Engineer: The target is a phosphotyrosine protein phosphatase I domain-containing protein from Saprospiraceae. How does a minibinder hold a site that combines an exposed strand edge, greasy patches and charges of both signs?

Target sequence: MLQPIRTYFFEREKKKRLSESGKRSPQFKKDRKNHFGILVDAGIPGDRNEVIAFAEKLRKDGNQVKILGFLEGKAEGVAMPFDLFTTADLAKVSKIPRGPVVDEFIEQPFDVLINMSIHHNHKSLDFISSLSKATFRIGPWYQHVNNNPYDLCLDTGSSATLKEWIHELMHTLQKIY

Starting binder, our first parent sequence: RMSELFIIEKYGEDDDDDNDEKYLEVYIEYLKDGRLPRVLFRFYYDKDDDDEKKEAEKLANKITNGFLNDFEKSQ

Predicted complex (target, then binder):
Amino acid sequence: MLQPIRTYFFEREKKKRLSESGKRSPQFKKDRKNHFGILVDAGIPGDRNEVIAFAEKLRKDGNQVKILGFLEGKAEGVAMPFDLFTTADLAKVSKIPRGPVVDEFIEQPFDVLINMSIHHNHKSLDFISSLSKATFRIGPWYQHVNNNPYDLCLDTGSSATLKEWIHELMHTLQKIY
Amino acid sequence: RMSELFIIEKYGEDDDDDNDEKYLEVYIEYLKDGRLPRVLFRFYYDKDDDDEKKEAEKLANKITNGFLNDFEKSQ
Repeated sequence: MLQPIRTYFFEREKKKRLSESGKRSPQFKKDRKNHFGILVDAGIPGDRNEVIAFAEKLRKDGNQVKILGFLEGKAEGVAMPFDLFTTADLAKVSKIPRGPVVDEFIEQPFDVLINMSIHHNHKSLDFISSLSKATFRIGPWYQHVNNNPYDLCLDTGSSATLKEWIHELMHTLQKIY
Repeated sequence: RMSELFIIEKYGEDDDDDNDEKYLEVYIEYLKDGRLPRVLFRFYYDKDDDDEKKEAEKLANKITNGFLNDFEKSQ
């Protein structure tokens, strides 16, 4: 009973906020610097370390990068070099992510958003991706038929590391330019 | 490097009441380094905006040609 009720409120709020959004057109900026937004599962140490390293590489190339991590569970005195939200930041019934850290990320006019949570499908990260102001949205494989938030979905299989996924993503993106 | 390349293009729309938006979808699947990556692009356009549709088609051709070129170089 509770799960169908949560799904109803989640999808209703998502639809409401999407109807308030304007249309967007995907664009890449080959010859100029980009503003990247990156979502990561902060509960996976290898993945958060890889995202930190990738963000540093982008910044050295002159890009702006903002990272938002989701930590499923409690934040037990762990300091991260990026903003976090946890299960405590999800609305009680609907499980919609909320709070100033989430809201600030959604409102950023990124050129590119990348959901790098390739190992677990988190509805909270798909919600943020759907409402992002990003011009171009990239994510893992989206399993639902409708309301796909991503302009580009990439699946490299369950055994791939995030490093391998990022490598394949960058090779794929080169084809657009 | 790359083998077993399959590319499928289709036009579609989401299952909602607002049918003003359509998409051109490109699905790519290939074998690389013992893995089977899958790539899905969706380029949305207003059904009444021919310029947006043509831009979506240009992007789809770019992507398709990019993968075909990689496949050809791998042979």

Analyst: The starting design lays its third strand along target D151 to D155, with its helix beside the target's last helix. All structures and binding changes here are computed predictions, not observations.

Engineer: Take K32Y with D70L. Binder K32 forms a salt bridge with target E168, while D70 pairs with target K175 and hydrogen-bonds to H171. Would this variant hurt the grip?

Analyst: Yes, predicted binding weakens sharply, and no reliable pose emerges. Both edits remove a charge that complemented the target, a plausible cause, though their effects can't be separated.

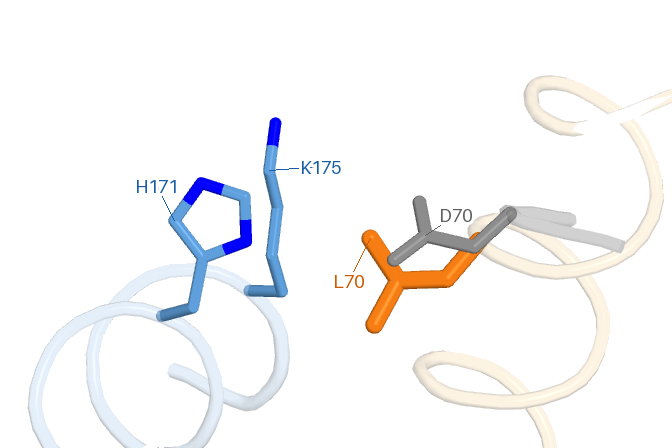
D70L near target H171 and K175, with the old side chain gray, the new one orange and target residues blue. Here and below, any dashes link polar atoms that lie close in one sampled model; a bond that most other predictions lack is treated as absent in the text.

Engineer: Which way does binding move with F67I and D70E? Binder F67 rests against target T172 and K175, next to D70's polar contacts.

Analyst: Far downward in the prediction, again without a dependable pose. The acid keeps its charge but lengthens, and a flat ring becomes a branched chain, so shape may be the problem.

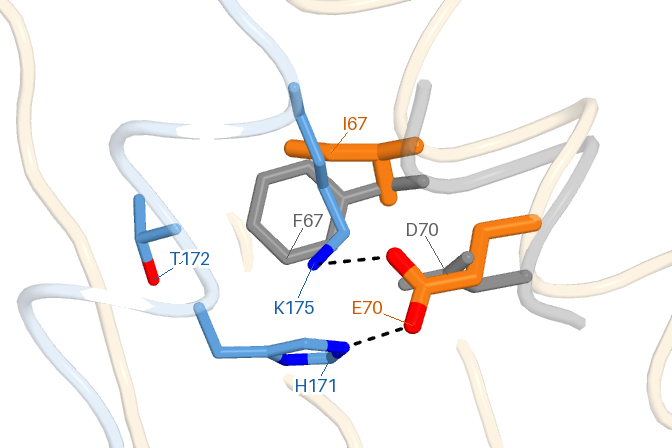
D70E and F67I with target H171, T172 and K175.

Engineer: Are V39S and L59Y an upgrade or a downgrade? Binder V39 grazes target W141, L152 to L154 and T172, and L59 grazes I176.

Analyst: A large predicted downgrade. S39 meets target L154 and Y59 meets I176, but binder D15 loses target N146. A polar serine in greasy surroundings, or a crowded tyrosine, may be responsible.

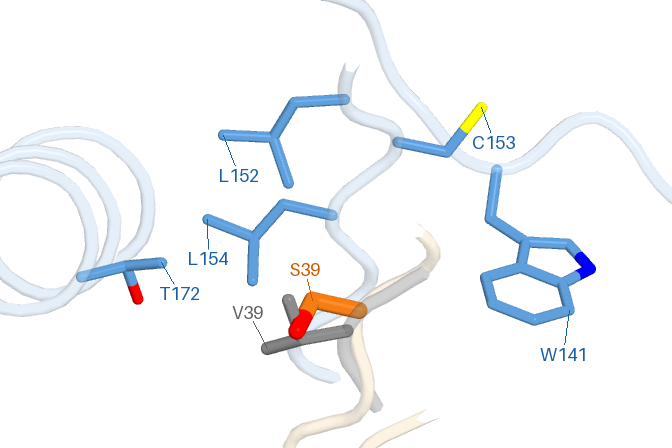
V39S among target W141, L152, C153, L154 and T172.

Engineer: Does Y44W with I63L outperform the parent sequence? Binder Y44 only brushes target N148, and I63 lies against I176.

Analyst: It does in the model, and becomes the parent sequence. L63 reaches target K175 as well as I176, while W44 skims D151. Binder F41 trades target T172 for F136, V39 picks up T172, E21 meets K23, and D15 loses N146. Leucine suits a helix and may settle the interface better, but neither edit is tested alone.

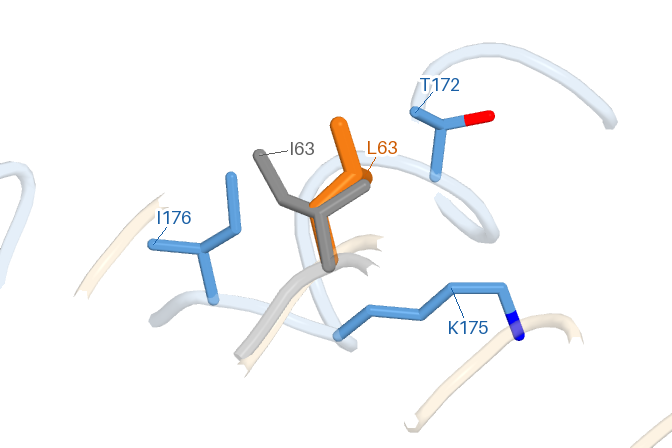
I63L beside target T172, K175 and I176.

Engineer: Would E52D with F67H weaken the hold? Binder E52 has no stable target contact, and F67 covers target T172 and K175.

Analyst: Yes, severely, the model says. H67 hydrogen-bonds to K175 but leaves T172, and binder Y30 and K32 lose their polar links to target E168. A smaller, more polar ring probably covers this patch less well.

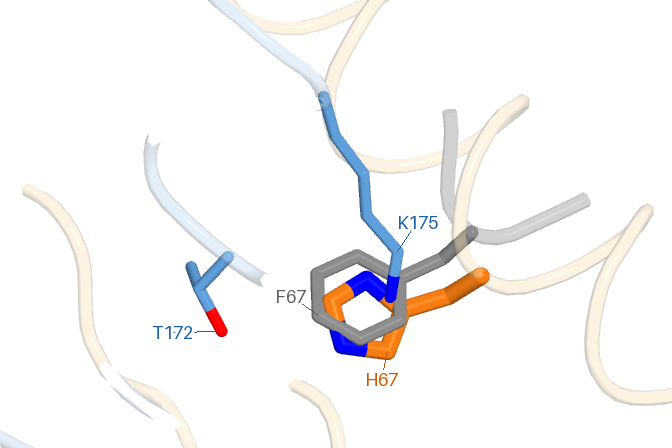
F67H with target T172 and K175.

Engineer: Where do R38T and D70S take binding? Binder R38 lies against target W141 and binds D155 through both backbone and charge, while D70 pairs with K175.

Analyst: Steeply down, by prediction. T38 retains only the backbone pairing, and S70 offers K175 a neutral hydrogen bond. Binder L63 and G66 also lose K175, and F67 loses T172. The missing salt bridges are a likely cost.

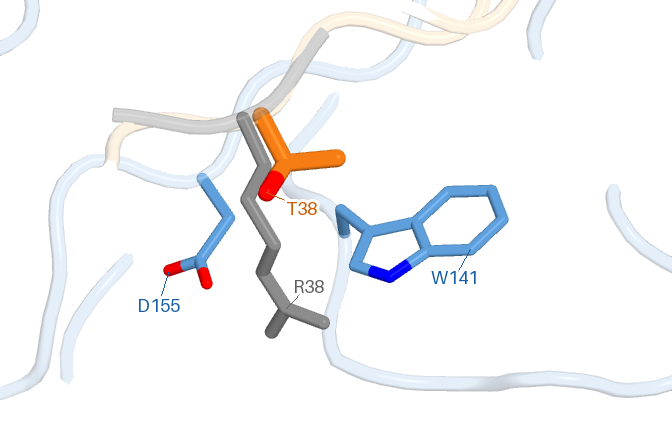
R38T with target W141 and D155.

Engineer: Upgrade or downgrade for E21R with F43I? Binder E21 touches target K23, and F43 touches I176.

Analyst: A major computed downgrade. R21 hydrogen-bonds to the backbone of target R24, but I43 loses I176 and binder F67 leaves T172. Either the lost ring or a positive charge beside a basic loop could explain it.

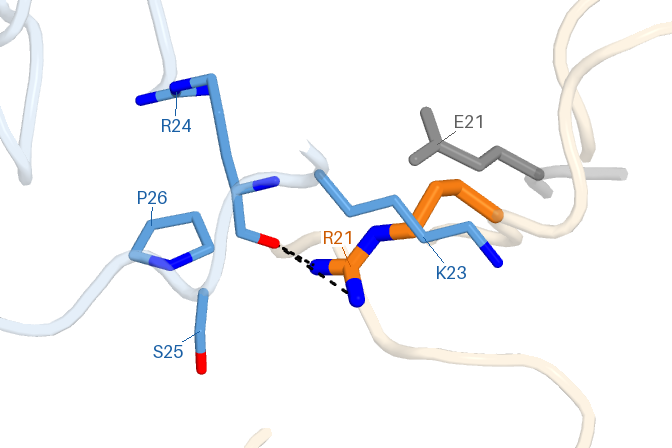
E21R near target K23, R24, S25 and P26.

Engineer: Does D16N with F41Y beat the parent sequence? Binder D16 makes no lasting contact, while F41 nestles against target F136, L152 and I176.

Analyst: No, predicted binding is on par, so the parent sequence stays. N16 remains unengaged. Y41 keeps those contacts and adds a hydrogen bond to target Y177. The ring seems to do the work, with no evident net gain from the hydroxyl.

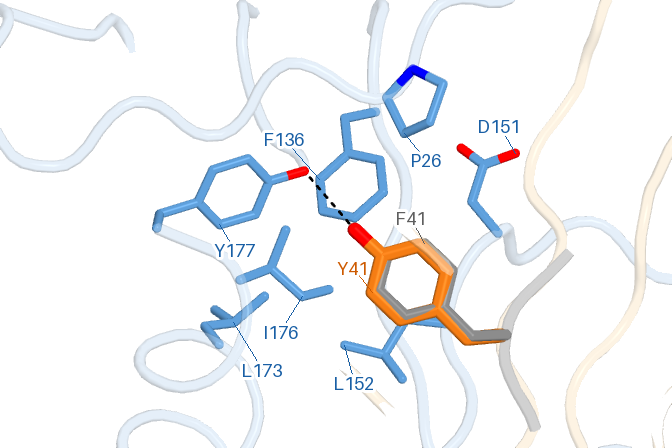
F41Y surrounded by target residues including F136, L152, I176 and Y177.

Engineer: Would Y30V with L63P hurt? Binder Y30 hydrogen-bonds to target E168, and L63 leans on K175 and I176.

Analyst: Yes, predicted binding falls drastically, with no trustworthy pose. Valine cannot supply that hydrogen bond, and proline tends to break helices. Either could be enough.

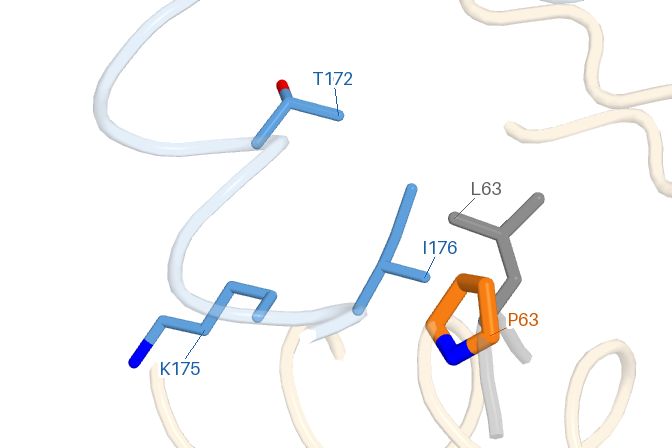
L63P with target T172, K175 and I176.

Engineer: Which direction for E21Y with L36R? Binder E21 sits against target K23, and L36 is just within reach of D155.

Analyst: Upward in the prediction, and this variant becomes the parent sequence, keeping W44 and L63. Y21 still touches K23, and R36 only skims D155. A ring might cradle the lysine's carbon chain, and arginine might attract the acid from a distance, but the contacts don't explain the gain.

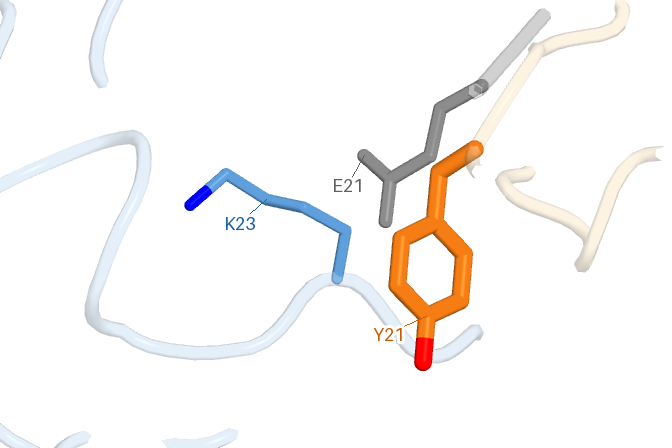
E21Y beside target K23.

Engineer: How does E57K with F67I rate? Binder E57 has no regular target partner, and F67 still spans target T172 and K175.

Analyst: As a large modelled downgrade. K57 finds no partner either. I67 holds only K175, and binder V39 also loses T172. Isoleucine here has now fared poorly alongside different edits, which suggests the phenylalanine matters.

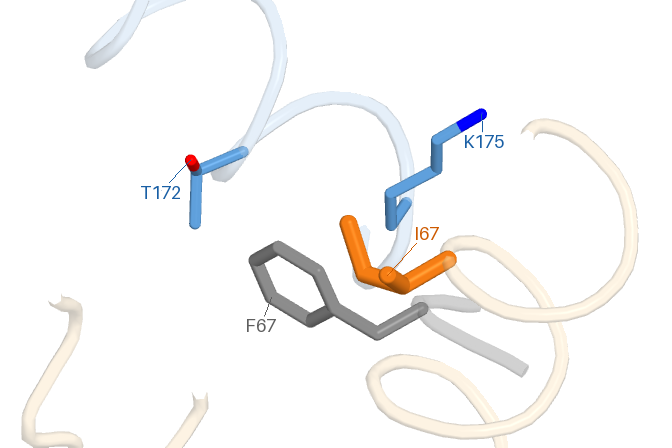
F67I with target T172 and K175.

Engineer: Is R35T with R38Y ahead of the parent sequence? Binder R35 touches target A160 and pairs with E164, while R38 engages W141 and D155.

Analyst: No, it is predicted to fall far behind. T35 merely brushes target T156. Y38 preserves the packing and backbone pairing, but both salt bridges disappear. These target acids appear to want positive partners.

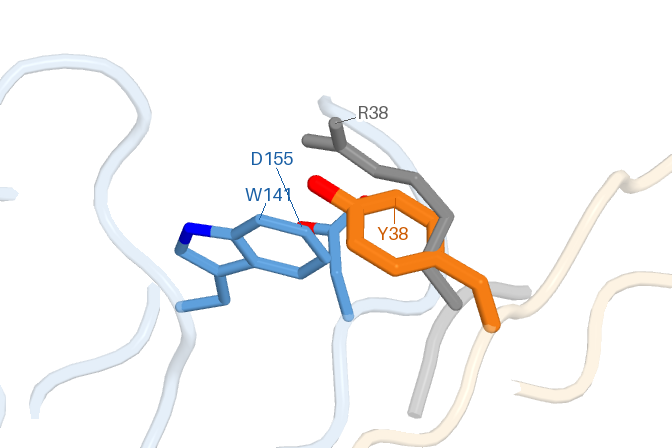
R38Y with target W141 and D155.

Engineer: Would F41P with D70E loosen the grip? Binder F41 contacts target F136, L152 and I176, and D70 contacts H171 and K175.

Analyst: Yes, greatly, in the model. E70 keeps both interactions, whereas P41 retains only L152. Binder K32 loses its salt bridge to target E168, and binder K62 nears the like-charged target K30. Proline is the likelier culprit, since it fills less space and disturbs strands.

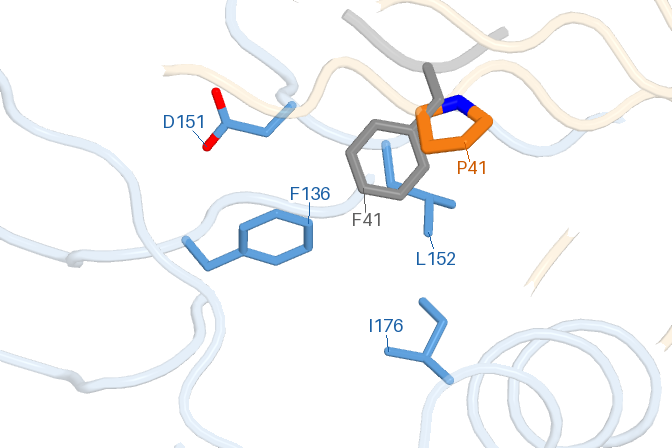
F41P with target F136, D151, L152 and I176.

Engineer: Up or down with F41L and R42G? Binder F41 occupies that same hydrophobic patch, and R42 pairs its backbone with target D151.

Analyst: Down in the prediction, though less steeply. L41 reaches F136 and L152 but misses I176, and binder V39 loses T172. G42 maintains the pairing. Leucine may be too small, or glycine may make the strand too flexible.

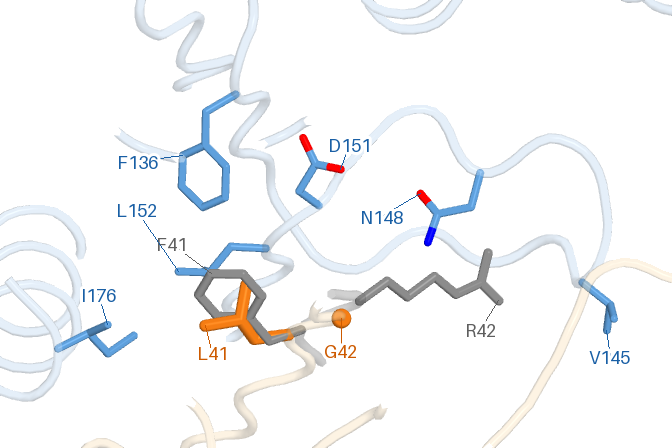
F41L and R42G near target F136, D151, L152 and I176.

Engineer: Is Y27F with F41A an upgrade or a downgrade? Binder Y27 rests on target W141, and F41 on F136, L152 and I176.

Analyst: A large predicted downgrade, with no credible pose. F27 gives up just a hydroxyl, while A41 gives up the whole ring, so an emptied hydrophobic patch is the more probable cause.

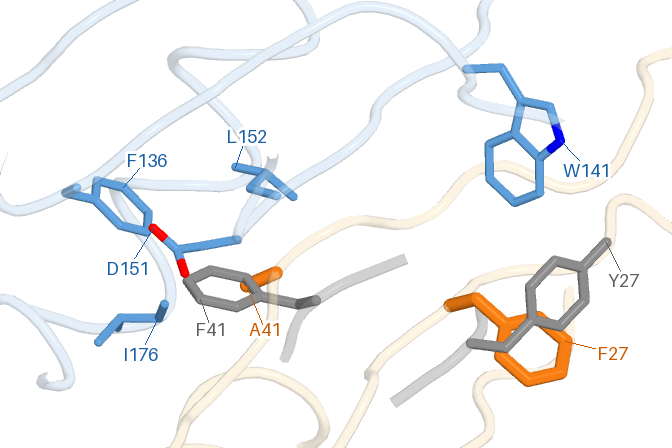
F41A and Y27F laid onto the earlier design's pose, with target F136, W141, L152 and I176.

Engineer: Which design comes out best overall?

Analyst: The one carrying E21Y, L36R, Y44W and I63L. It is predicted to bind far better than the start, with a confidently modelled interface. In that final model, W44 also touches target K23 and hydrogen-bonds to D151 and, through backbone, to S25, while binder D16 pairs with target K15.

Final sequence: RMSELFIIEKYGEDDDDDNDYKYLEVYIEYLKDGRRPRVLFRFWYDKDDDDEKKEAEKLANKLTNGFLNDFEKSQ

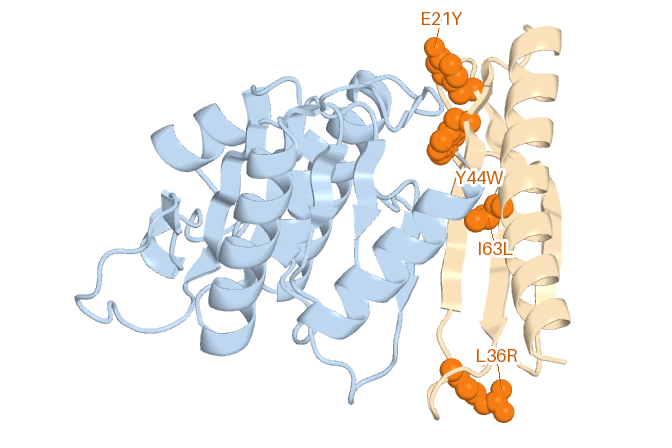
The final complex, target pale blue and binder pale orange, with side chains that differ from the start as orange spheres.

Engineer: So what does this target want from a binder?

Analyst: The predictions favor a strand whose positions 38, 40 and 42 pair with the backbone of target D155, C153 and D151. Binder position 41 wants phenylalanine or tyrosine against target F136, L152 and I176. Binder F43 and L63 add hydrophobic cover to target I176, F67 covers T172 and K175, and Y27 and L40 rest on W141.

Around that core, they favor matched polar groups: binder R38 for target D155, R35 for E164, K32 and Y30 for E168, and D70 for H171 and K175. Binder Y21 with R36, and W44 with L63, are favored as pairs.

Because every variant combines edits, individual assignments remain inferences. Still, the predictions argue against shrinking the rings at 41, 43 or 67, neutralizing the paired charges, or putting proline in the binding strand or helix.